# A nanobody against an invasion associated locus B protein

A lone methionine lies among the strands and aspartate-rich loops of the binding site examined here, on an invasion associated locus B family protein from Hyphomicrobiales. The structures are models, so read every effect on binding as computed rather than measured.

Target sequence: MRMRKIVYAGLAATVIGVLSLQTAASAAEMFDSGGTWNAACDSAMTCRLTTSEMPADDGGLAIPAFVKADKPHAPVMMVLPTITGMETLNRDGVFTIAVDGHDIVSIAVKDLKKDDAEGGYVTRDQAIVQPVLAAARVGRDEIMVSYLGPDTQEVATADLTGLHASLDWLSEQQQPGSGS

Starting nanobody: QVQLVESGGGLVQAGDSLRLSCAASGRTRSIYLMAWFRQAPGKEREFVAAIALYGGGTYYADSVRGRFTISKDNAKNTVNLRMNSLKSEDTAIYYCAAVGSSRFRPTPPEEEIDYWGQGTQVTVSS

Backbone model:
């Protein structure tokens, strides 16, 4: 199957708030895996691992994104977008991330930081982020995110195609002396 | 296509405990909530308990709260209902149910159930 590079010309439908990130679709490096997961780095070499999967038609929960600054040991940030139509989620609501049908982590909204620039909630807690990435690397089928709140219960899924290749590409972009 | 098969029903005495199981097969990753409903003779089918398959949130009808426990076994795609301190009014056909919508109510009305089991009889004698 032939892979095409996805050209992000401002109107590209990325999962990470396409319109709010139009200015970030600049002269950065982009990696089209040909699968659901893809990667890009901006001119400052802040790199993002994202999915092309969209929420259900009625709006809803989006699959997490992962962001890493260009520093050797910068913590990876996981971004949990807000639900469409809800600027602020209930503090007692709980996100759960599962891989291949197995729950990996759960985290309450009150333990996340709201980040308007990212369009959602974020965490750099590596006790949360790294188990998710590790499970996704060895996963075969899909990643799921659920939100269980007092007033809204939603689940979103994405397959894992392209995730390994995107992570490998990202690691090459930020290595000292990259160019293998 | 999801199939639900209940087991564990039977005749017990008041005050006894009983464990029902529901095994899901087929496209089990396309369901997000599993629940138990029951129908007593001459009554409408009513919600008993539910579990969110991701995150494990549990929900109970007031009539069973504190006596019944719903749980899941991820390795077997199985949901269990442990029923303690059974009463004669718990006598009913118990149905396993599943929701395939990614947006769901914690105590869905039966009209929002996408998959049903065949039911298993529980009879509580005094």
């Amino acid at each position: 199957m032939r892979m095409r590079k996805i050209v992000y010309a401002g109107l590209a439908a990325t999962v990470i708030g396409v319109l709010s990130l139009q200015t970030a679709a600049s002269a950065a490096e982009m990696f089209d895996s040909g699968g659901t997961w893809n990667a890009a780095c901006d001119s400052a070499m802040t790199c993002r691992l994202t999915t092309s999967e969209m929420p259900a038609d009625d709006g809803g929960l989006a699959i997490p994104a992962f962001v890493k600054a260009d520093k050797p040991h910068a913590p990876v940030m996981m971004v949990l977008p807000t639900i469409t139509g809800m600027e602020t989620l209930n503090r007692d609501g709980v996100f759960t991330i599962a891989v291949d049908g197995h729950d990996i982590v759960s985290i309450a909204v009150k333990d996340l930081k709201k980040d308007d620039a990212e369009g959602g909630y974020v965490t750099r807690d590596q006790a949360i982020v790294q188990p998710v990435l590790a499970a996704a690397r060895v996963g075969r089928d899909e990643i799921m995110v659920s939100y269980l709140g007092p007033d809204t219960q939603e689940v979103a899924t994405a397959d894992l195609t392209g995730l390994h290749a995107s992570l490998d590409w990202l690691s090459e972009q930020q290595q000292p002396g990259s160019g293998s | 296509q999801v199939q639900l098969v209940e087991s564990g029903g039977g005749l017990v005495q008041a005050g006894d405990s009983l464990r029902l199981s529901c095994a899901a097969s087929g496209r089990t990753r396309s369901i997000y909530l599993m629940a138990w409903f029951r129908q007593a003779p001459g009554k409408e089918r009513e919600f008993v308990a539910a579990i969110a398959l991701y995150g494990g949130g549990t929900y109970y009808a007031d009539s069973v709260r504190g006596r019944f426990t719903i749980s899941k076994d991820n390795a077997k795609n199985t949901v269990n209902l442990r029923m303690n301190s059974l009463k004669s009014e718990d006598t009913a056909i118990y149905y396993c149910a599943a929701v395939g919508s990614s947006r769901f109510r914690p105590t869905p009305p039966e009209e929002e159930i996408d998959y049903w089991g065949q039911g298993t009889q529980v009879t509580v004698s005094s």

Numbering is sequential along each chain and follows no antibody scheme. Each variant mutates the nanobody and is compared with the parent sequence, the best design up to that point.

## The CDR loops and the target's acidic residues

The first variant is Gly55Pro + Phe104Asp. In CDR2, the Gly55 backbone hydrogen-bonds to target Asp103, while Phe104 in CDR3 rests against target Gln153. The variant scores below the parent, and its placement is uncertain. Proline lacks a backbone NH and aspartate brings negative charge to an acidic surface, so either could be responsible.

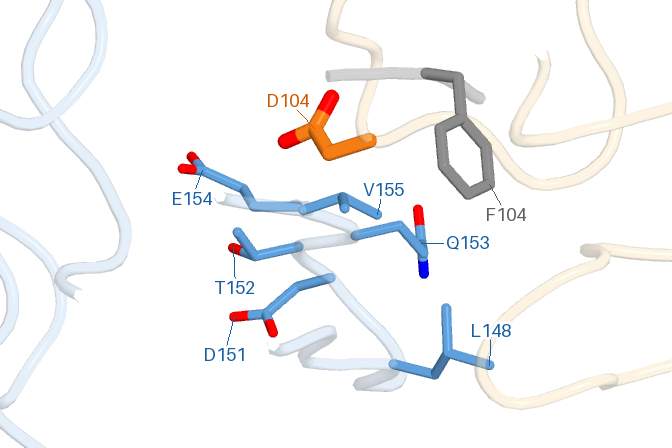
Phe104Asp overlaid on the parent's pose near target Gln153 and Glu154, with the old side chain gray, the new one orange and target residues blue. Here and below, any dashes link polar atoms that lie close in one sampled model; the text goes by what most predictions agree on, which may be fewer bonds.

Arg29Tyr + Arg103Tyr replaces two arginines. Arg29 in CDR1 forms a salt bridge with target Asp141 and a hydrogen bond to the target Asp100 backbone; Arg103 in CDR3 pairs with target Asp58 and Glu154. Predicted binding is weaker, with no reliable binding mode. Neutral tyrosines presumably cannot replace these charge pairs.

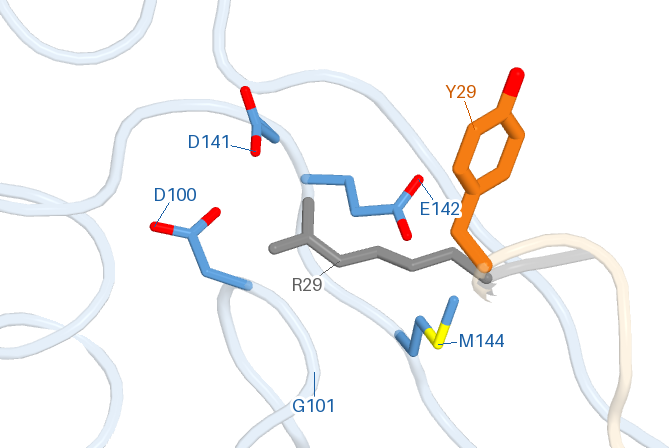
Arg29Tyr overlaid on the parent's pose, beside target Asp100 and Asp141.

In Gly56Arg + Ser102Lys, CDR2's Gly56 only grazes target Asp103, whereas CDR3's Ser102 lies against target Val155, bonded backbone to backbone. This variant is superior by the score and becomes the parent sequence. Lys102 keeps those contacts and adds a hydrogen bond to target Thr157. Arg56 merely brushes target Leu148, and the nanobody's Tyr54 loses touch with target Ala98. Lysine's longer reach may help, as may the added positive charge of both mutations.

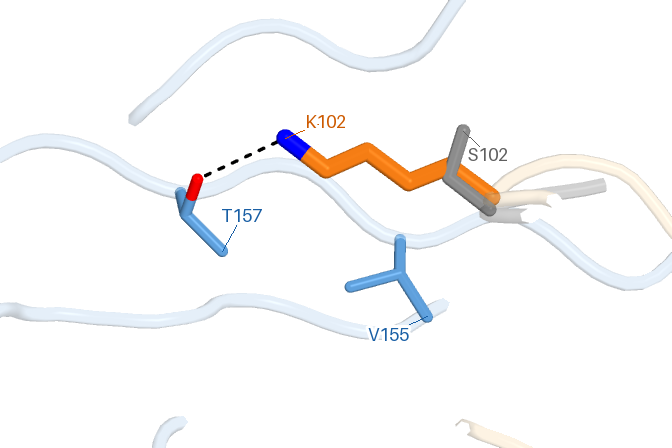
Ser102Lys with target Val155 and Thr157.

Arg29Asn + Arg103Thr puts short polar groups in place of the arginines. In this parent, Arg29 pairs with target Asp141, and Arg103 pairs with target Glu154 while hydrogen-bonding to the target Gly59 backbone. The variant scores far below the parent and cannot be placed with confidence. Polarity without charge or reach seems insufficient at one or both positions.

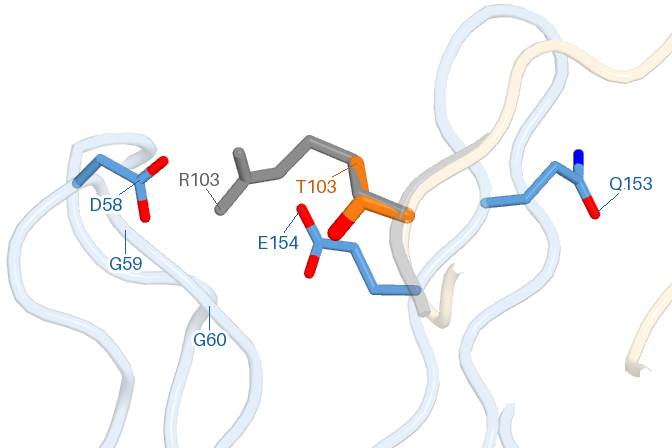
Arg103Thr overlaid on the parent's pose, near target Gly59 and Glu154.

Tyr32Leu + Arg103Lys alters the same CDR3 arginine along with a CDR1 tyrosine that lies against target Met144 and Val155. It is predicted to bind much more weakly, and its pose is doubtful. Since lysine preserves the charge, suspicion falls on losing the broad aromatic ring, though the two effects are not separated.

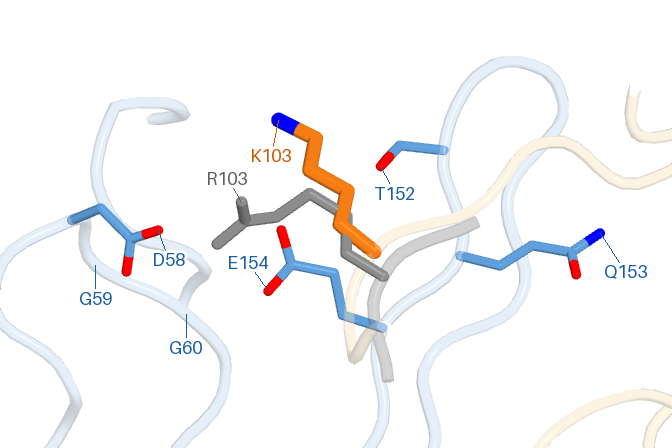
Arg103Lys near target Asp58, Gly59 and Glu154.

## CDR1, CDR2 and their neighbors across the interface

Next comes Ser30Arg + Tyr54His. Ser30 in CDR1 has no consistent partner, and Tyr54 in CDR2 covers target Gly101 and Met144. The variant scores above the parent and replaces it. His54 retains both contacts and also packs against target Asp103, forming a hydrogen bond with it. The smaller ring, with its nitrogen donors, plausibly suits this partly greasy, partly acidic spot. Arg30 makes no lasting contact here, although its charge could contribute.

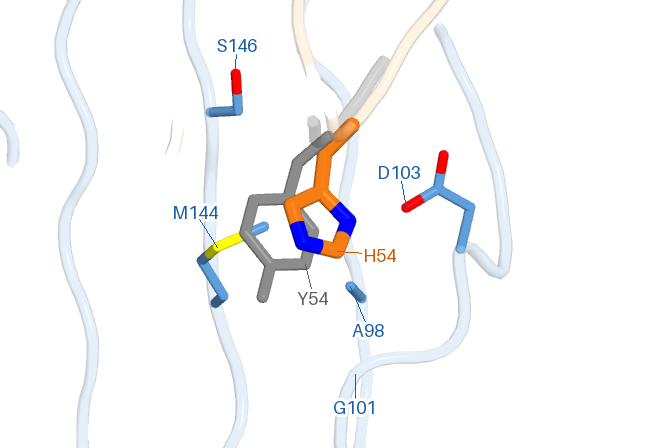
Tyr54His among target Gly101, Asp103 and Met144.

Arg29Ser + His54Tyr shortens the arginine that meets target Asp100 and Asp141 and restores tyrosine beside target Asp103. The result is far inferior by the score. Ser29 has no stable contact, and Tyr54 keeps target Gly101 and Met144 but loses Asp103. Both missing polar attachments probably matter.

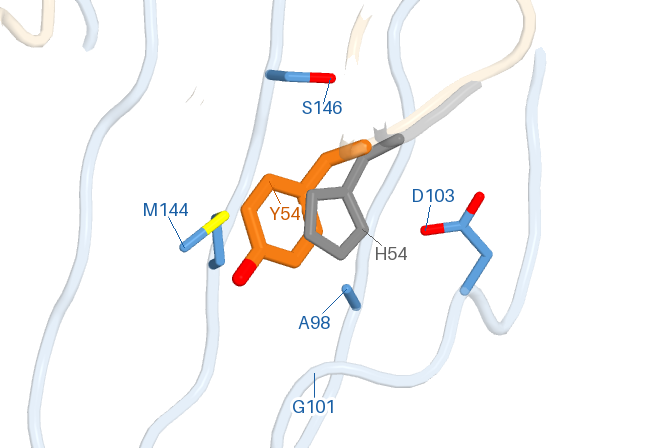
His54Tyr with target Gly101, Asp103 and Met144.

Lys102Gly + Arg103Lys changes the CDR3 pair that engages target Val155, Thr157 and Glu154. This variant is predicted to bind more weakly. Lys103 preserves the salt bridge to Glu154, and Gly102 preserves the backbone bond to Val155, but the packing on Val155 and the bond to Thr157 disappear. The missing side chain at 102 is the likelier cause.

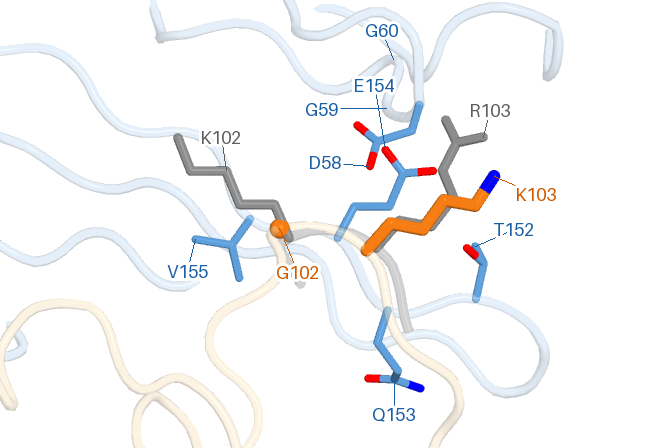
Lys102Gly + Arg103Lys beside target Glu154 and Val155.

Arg29Lys + Gly57Pro exchanges the arginine at target Asp100 and Asp141, together with a CDR2 glycine that just reaches target Leu148. It scores below the parent. Lys29 still pairs with Asp141 but leaves Asp100. Pro57 packs against Leu148 while the nanobody's Ala52 loses that contact, and its Pro106 gains one with target Asp151. Arginine's branched tip may serve two partners better than lysine's single amine, though proline could also distort CDR2.

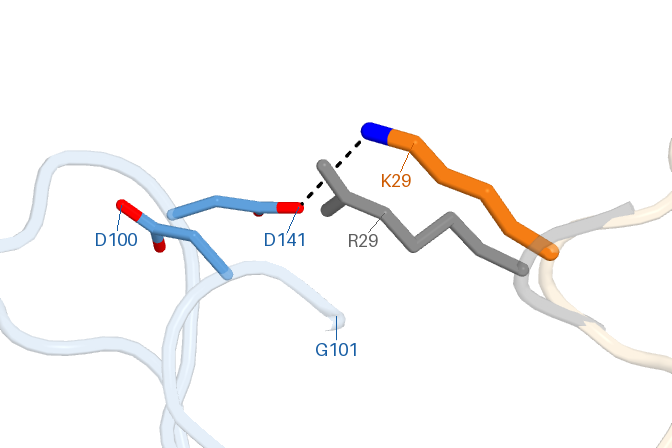
Arg29Lys near target Asp100 and Asp141.

Arg29Lys + Gly55Ser combines that same lysine with a mutation of the glycine whose backbone bonds to target Asp103. Predicted binding is much weaker, and no dependable pose emerges. The drop exceeds that of the previous Lys29 variant, suggesting that position 55 has little room for a side chain or needs glycine's backbone freedom.

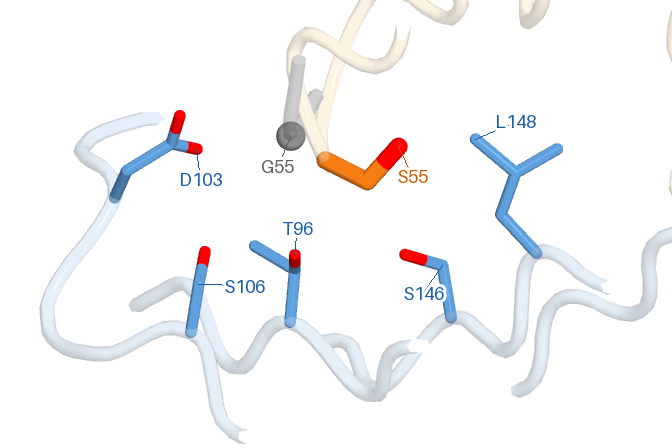
Gly55Ser near target Asp103, Ser146 and Leu148.

## CDR3 and the target strand around Gln153

Lys102Pro + Pro106Leu involves two CDR3 residues: Lys102, attached to target Val155 and Thr157, and Pro106, which leans on target Gln153. The variant is far inferior by the score, with an unresolved binding mode. Proline at 102 has no amide hydrogen and restricts the chain, so it probably disrupts backbone pairing with Val155.

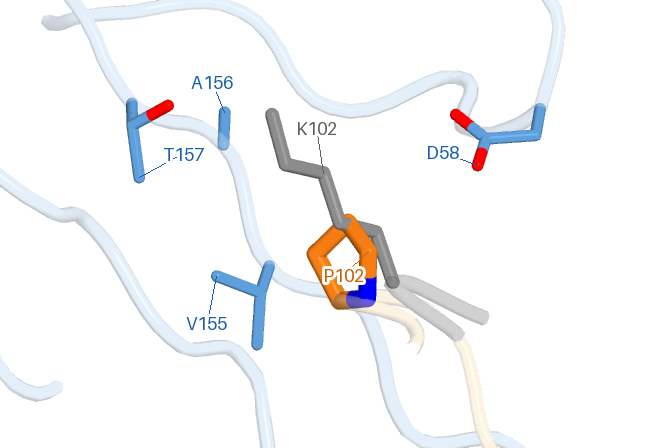
Lys102Pro overlaid on the parent's pose, near target Val155 and Thr157.

In Tyr59Pro + Arg103Lys, the CDR2 tyrosine only skims target Leu148 and Gln153, while the arginine pairs with target Glu154. The variant scores about level with the parent, which is retained. Pro59 has no persistent contact, Lys103 maintains the salt bridge, and the Lys102 backbone gains a hydrogen bond to target Asp58. Either positive residue appears workable at 103, which points toward the accompanying mutations in the earlier Lys103 variants.

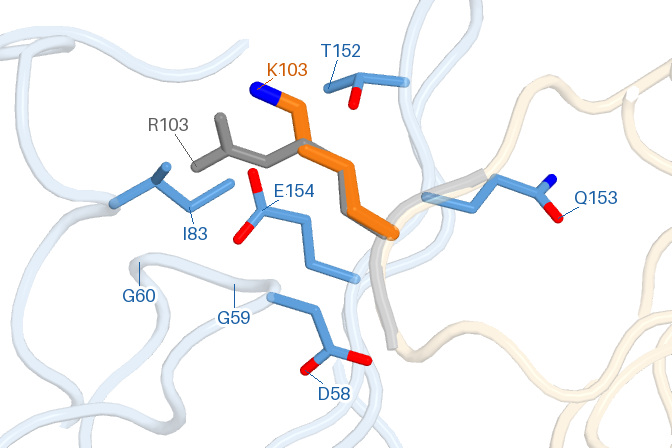
Arg103Lys with target Asp58, Gly59 and Glu154.

Arg29Ser + Pro106Leu removes the arginine at target Asp100 and Asp141 and the proline at target Gln153. It is predicted to bind more weakly. The nanobody adopts a different pose, with Ser29 disengaged and Leu106 packing on target Gln153 and Val155, backbone-bonded to the former. These new contacts apparently do not make up for the lost CDR1 anchor.

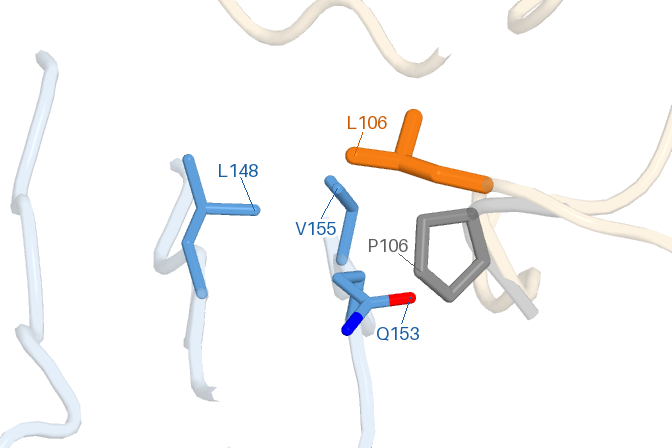
Pro106Leu near target Gln153 and Val155, with the parent overlaid on the variant's pose.

Arg29Lys + Pro106Phe alters those same two contacts with a charged and an aromatic residue. This variant is inferior by the score, and again the pose changes. Phe106 spreads over target Leu148, Gln153 and Val155 and bonds to the Gln153 backbone, but Lys29 finds no regular partner. Extra packing by CDR3 may come at the expense of CDR1's position.

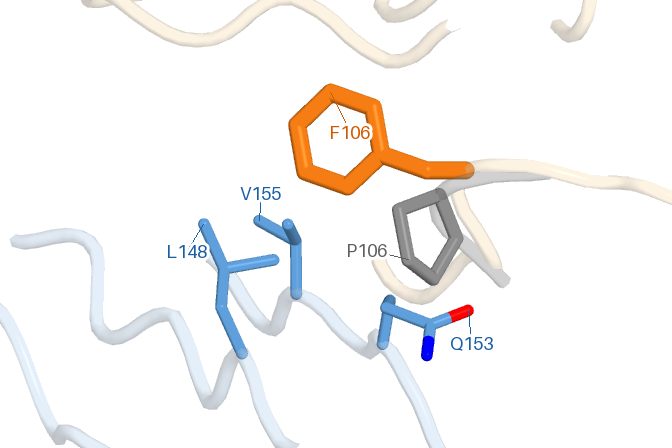
Pro106Phe near target Leu148, Gln153 and Val155, with the parent overlaid on the variant's pose.

Phe104Val + Pro106Leu changes two residues that both rest on target Gln153, with Phe104 also bonded to its backbone. The variant is predicted to bind much more tightly and becomes the parent sequence. Val104 keeps the backbone bond. Leu106 forms another with target Asp151 and packs along target Asp151, Thr152 and Gln153, while the backbone of the nanobody's Tyr32 gains a bond to Gln153.

The likely explanation is longer strand pairing: valine favors an extended backbone, and leucine supplies the NH that proline lacks. Neither mutation can take sole credit, and the earlier Leu106 variants show that its context matters.

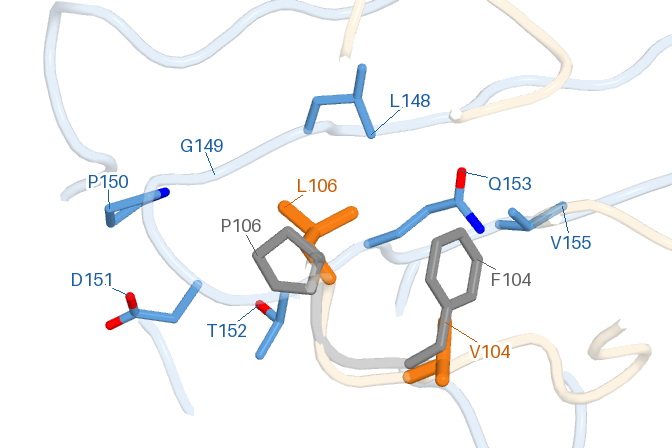
Phe104Val + Pro106Leu along target Asp151, Thr152 and Gln153.

Ala52Tyr + Val104Gln enlarges CDR2's Ala52, which touches target Leu148, and the valine paired with the target Gln153 backbone. It scores far below the parent. Both new side chains pack on Gln153, the backbone bond at 104 survives, and Arg29 gains contact with target Gly101, but Tyr32 loses its bond to Gln153. Crowding around that glutamine is a plausible cause, despite the added contacts.

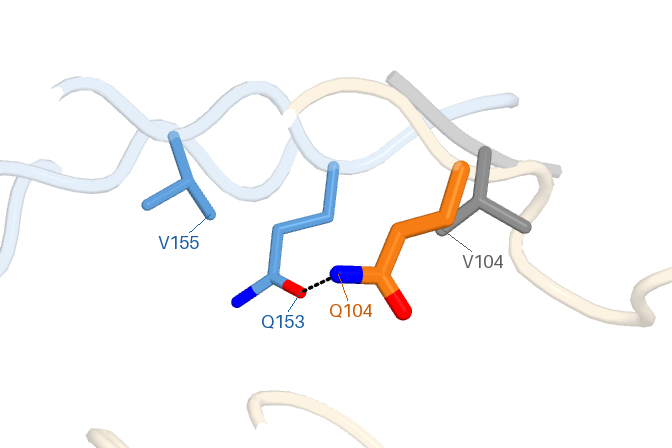
Val104Gln beside target Gln153 and Val155.

Ala52Gly + Val104Tyr takes away the methyl group on target Leu148 and puts a ring next to target Gln153. The variant is inferior by the score. In its altered pose, Gly52 has no regular contact, and Tyr104 packs on target Val155 and pairs with that residue's backbone instead of Gln153's. The bulky ring may shift the strand alignment, and the lost methyl may add to the cost.

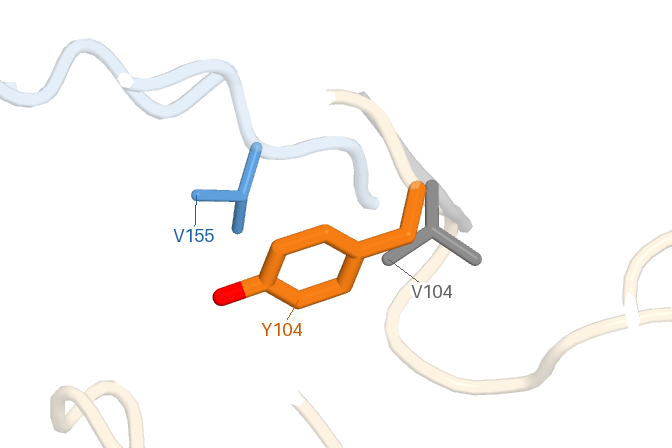
Val104Tyr near target Val155, with the parent overlaid on the variant's pose.

Arg105Tyr + Leu106Val changes a CDR3 arginine in faint contact with target Asp151 and Thr152, and the leucine lying along target Asp151 to Gln153. Predicted binding is essentially unchanged, so the parent stays. Tyr105 packs on Thr152, and Val106 reproduces leucine's packing and backbone bond. The backbone at 106 seems to matter more than the choice between these aliphatic side chains.

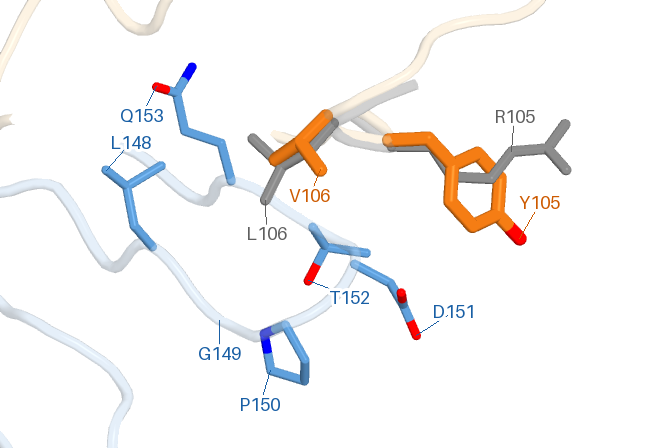
Arg105Tyr + Leu106Val near target Asp151, Thr152 and Gln153.

## What the target wants from a binder

The best design carries Ser30Arg + Tyr54His + Gly56Arg + Ser102Lys + Phe104Val + Pro106Leu. It scores far above the starting nanobody and has a confidently modeled interface, in which Arg30 also forms a salt bridge with target Glu142.

Final nanobody: QVQLVESGGGLVQAGDSLRLSCAASGRTRRIYLMAWFRQAPGKEREFVAAIALHGRGTYYADSVRGRFTISKDNAKNTVNLRMNSLKSEDTAIYYCAAVGSKRVRLTPPEEEIDYWGQGTQVTVSS

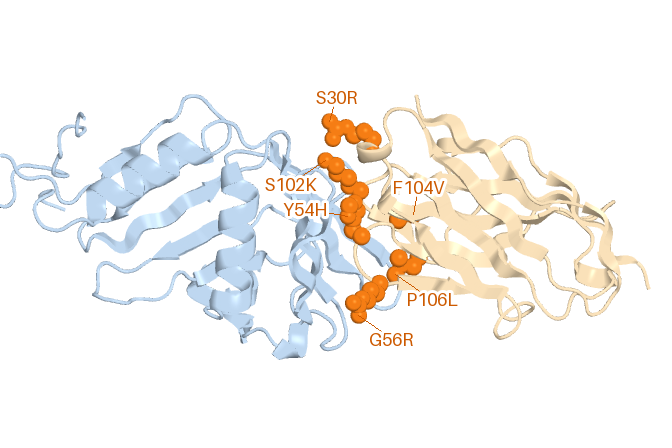
The final complex, with the target pale blue, the nanobody pale orange and side chains that differ from the start shown as orange spheres.

The predictions favor a CDR3 whose backbone pairs with the target, through position 102 to Val155, 104 to Gln153 and 106 to Asp151. Preferred side chains are lysine at 102, reaching target Thr157, a compact valine at 104, and leucine or valine at 106. Position 103 appears to need a positive charge for target Glu154, from arginine or lysine.

In CDR1, the models favor arginine at 29 for target Asp100 and Asp141, and tyrosine at 32 over target Met144 and Val155. In CDR2, they favor alanine at 52 against target Leu148, with histidine at 54 and glycine at 55 both bonding to target Asp103.

Because the mutations come in pairs, these preferences remain inferences. They argue against replacing Arg29, even with lysine, neutralizing position 103, giving position 55 a side chain, placing proline at 102, or crowding target Gln153 from positions 52 and 104.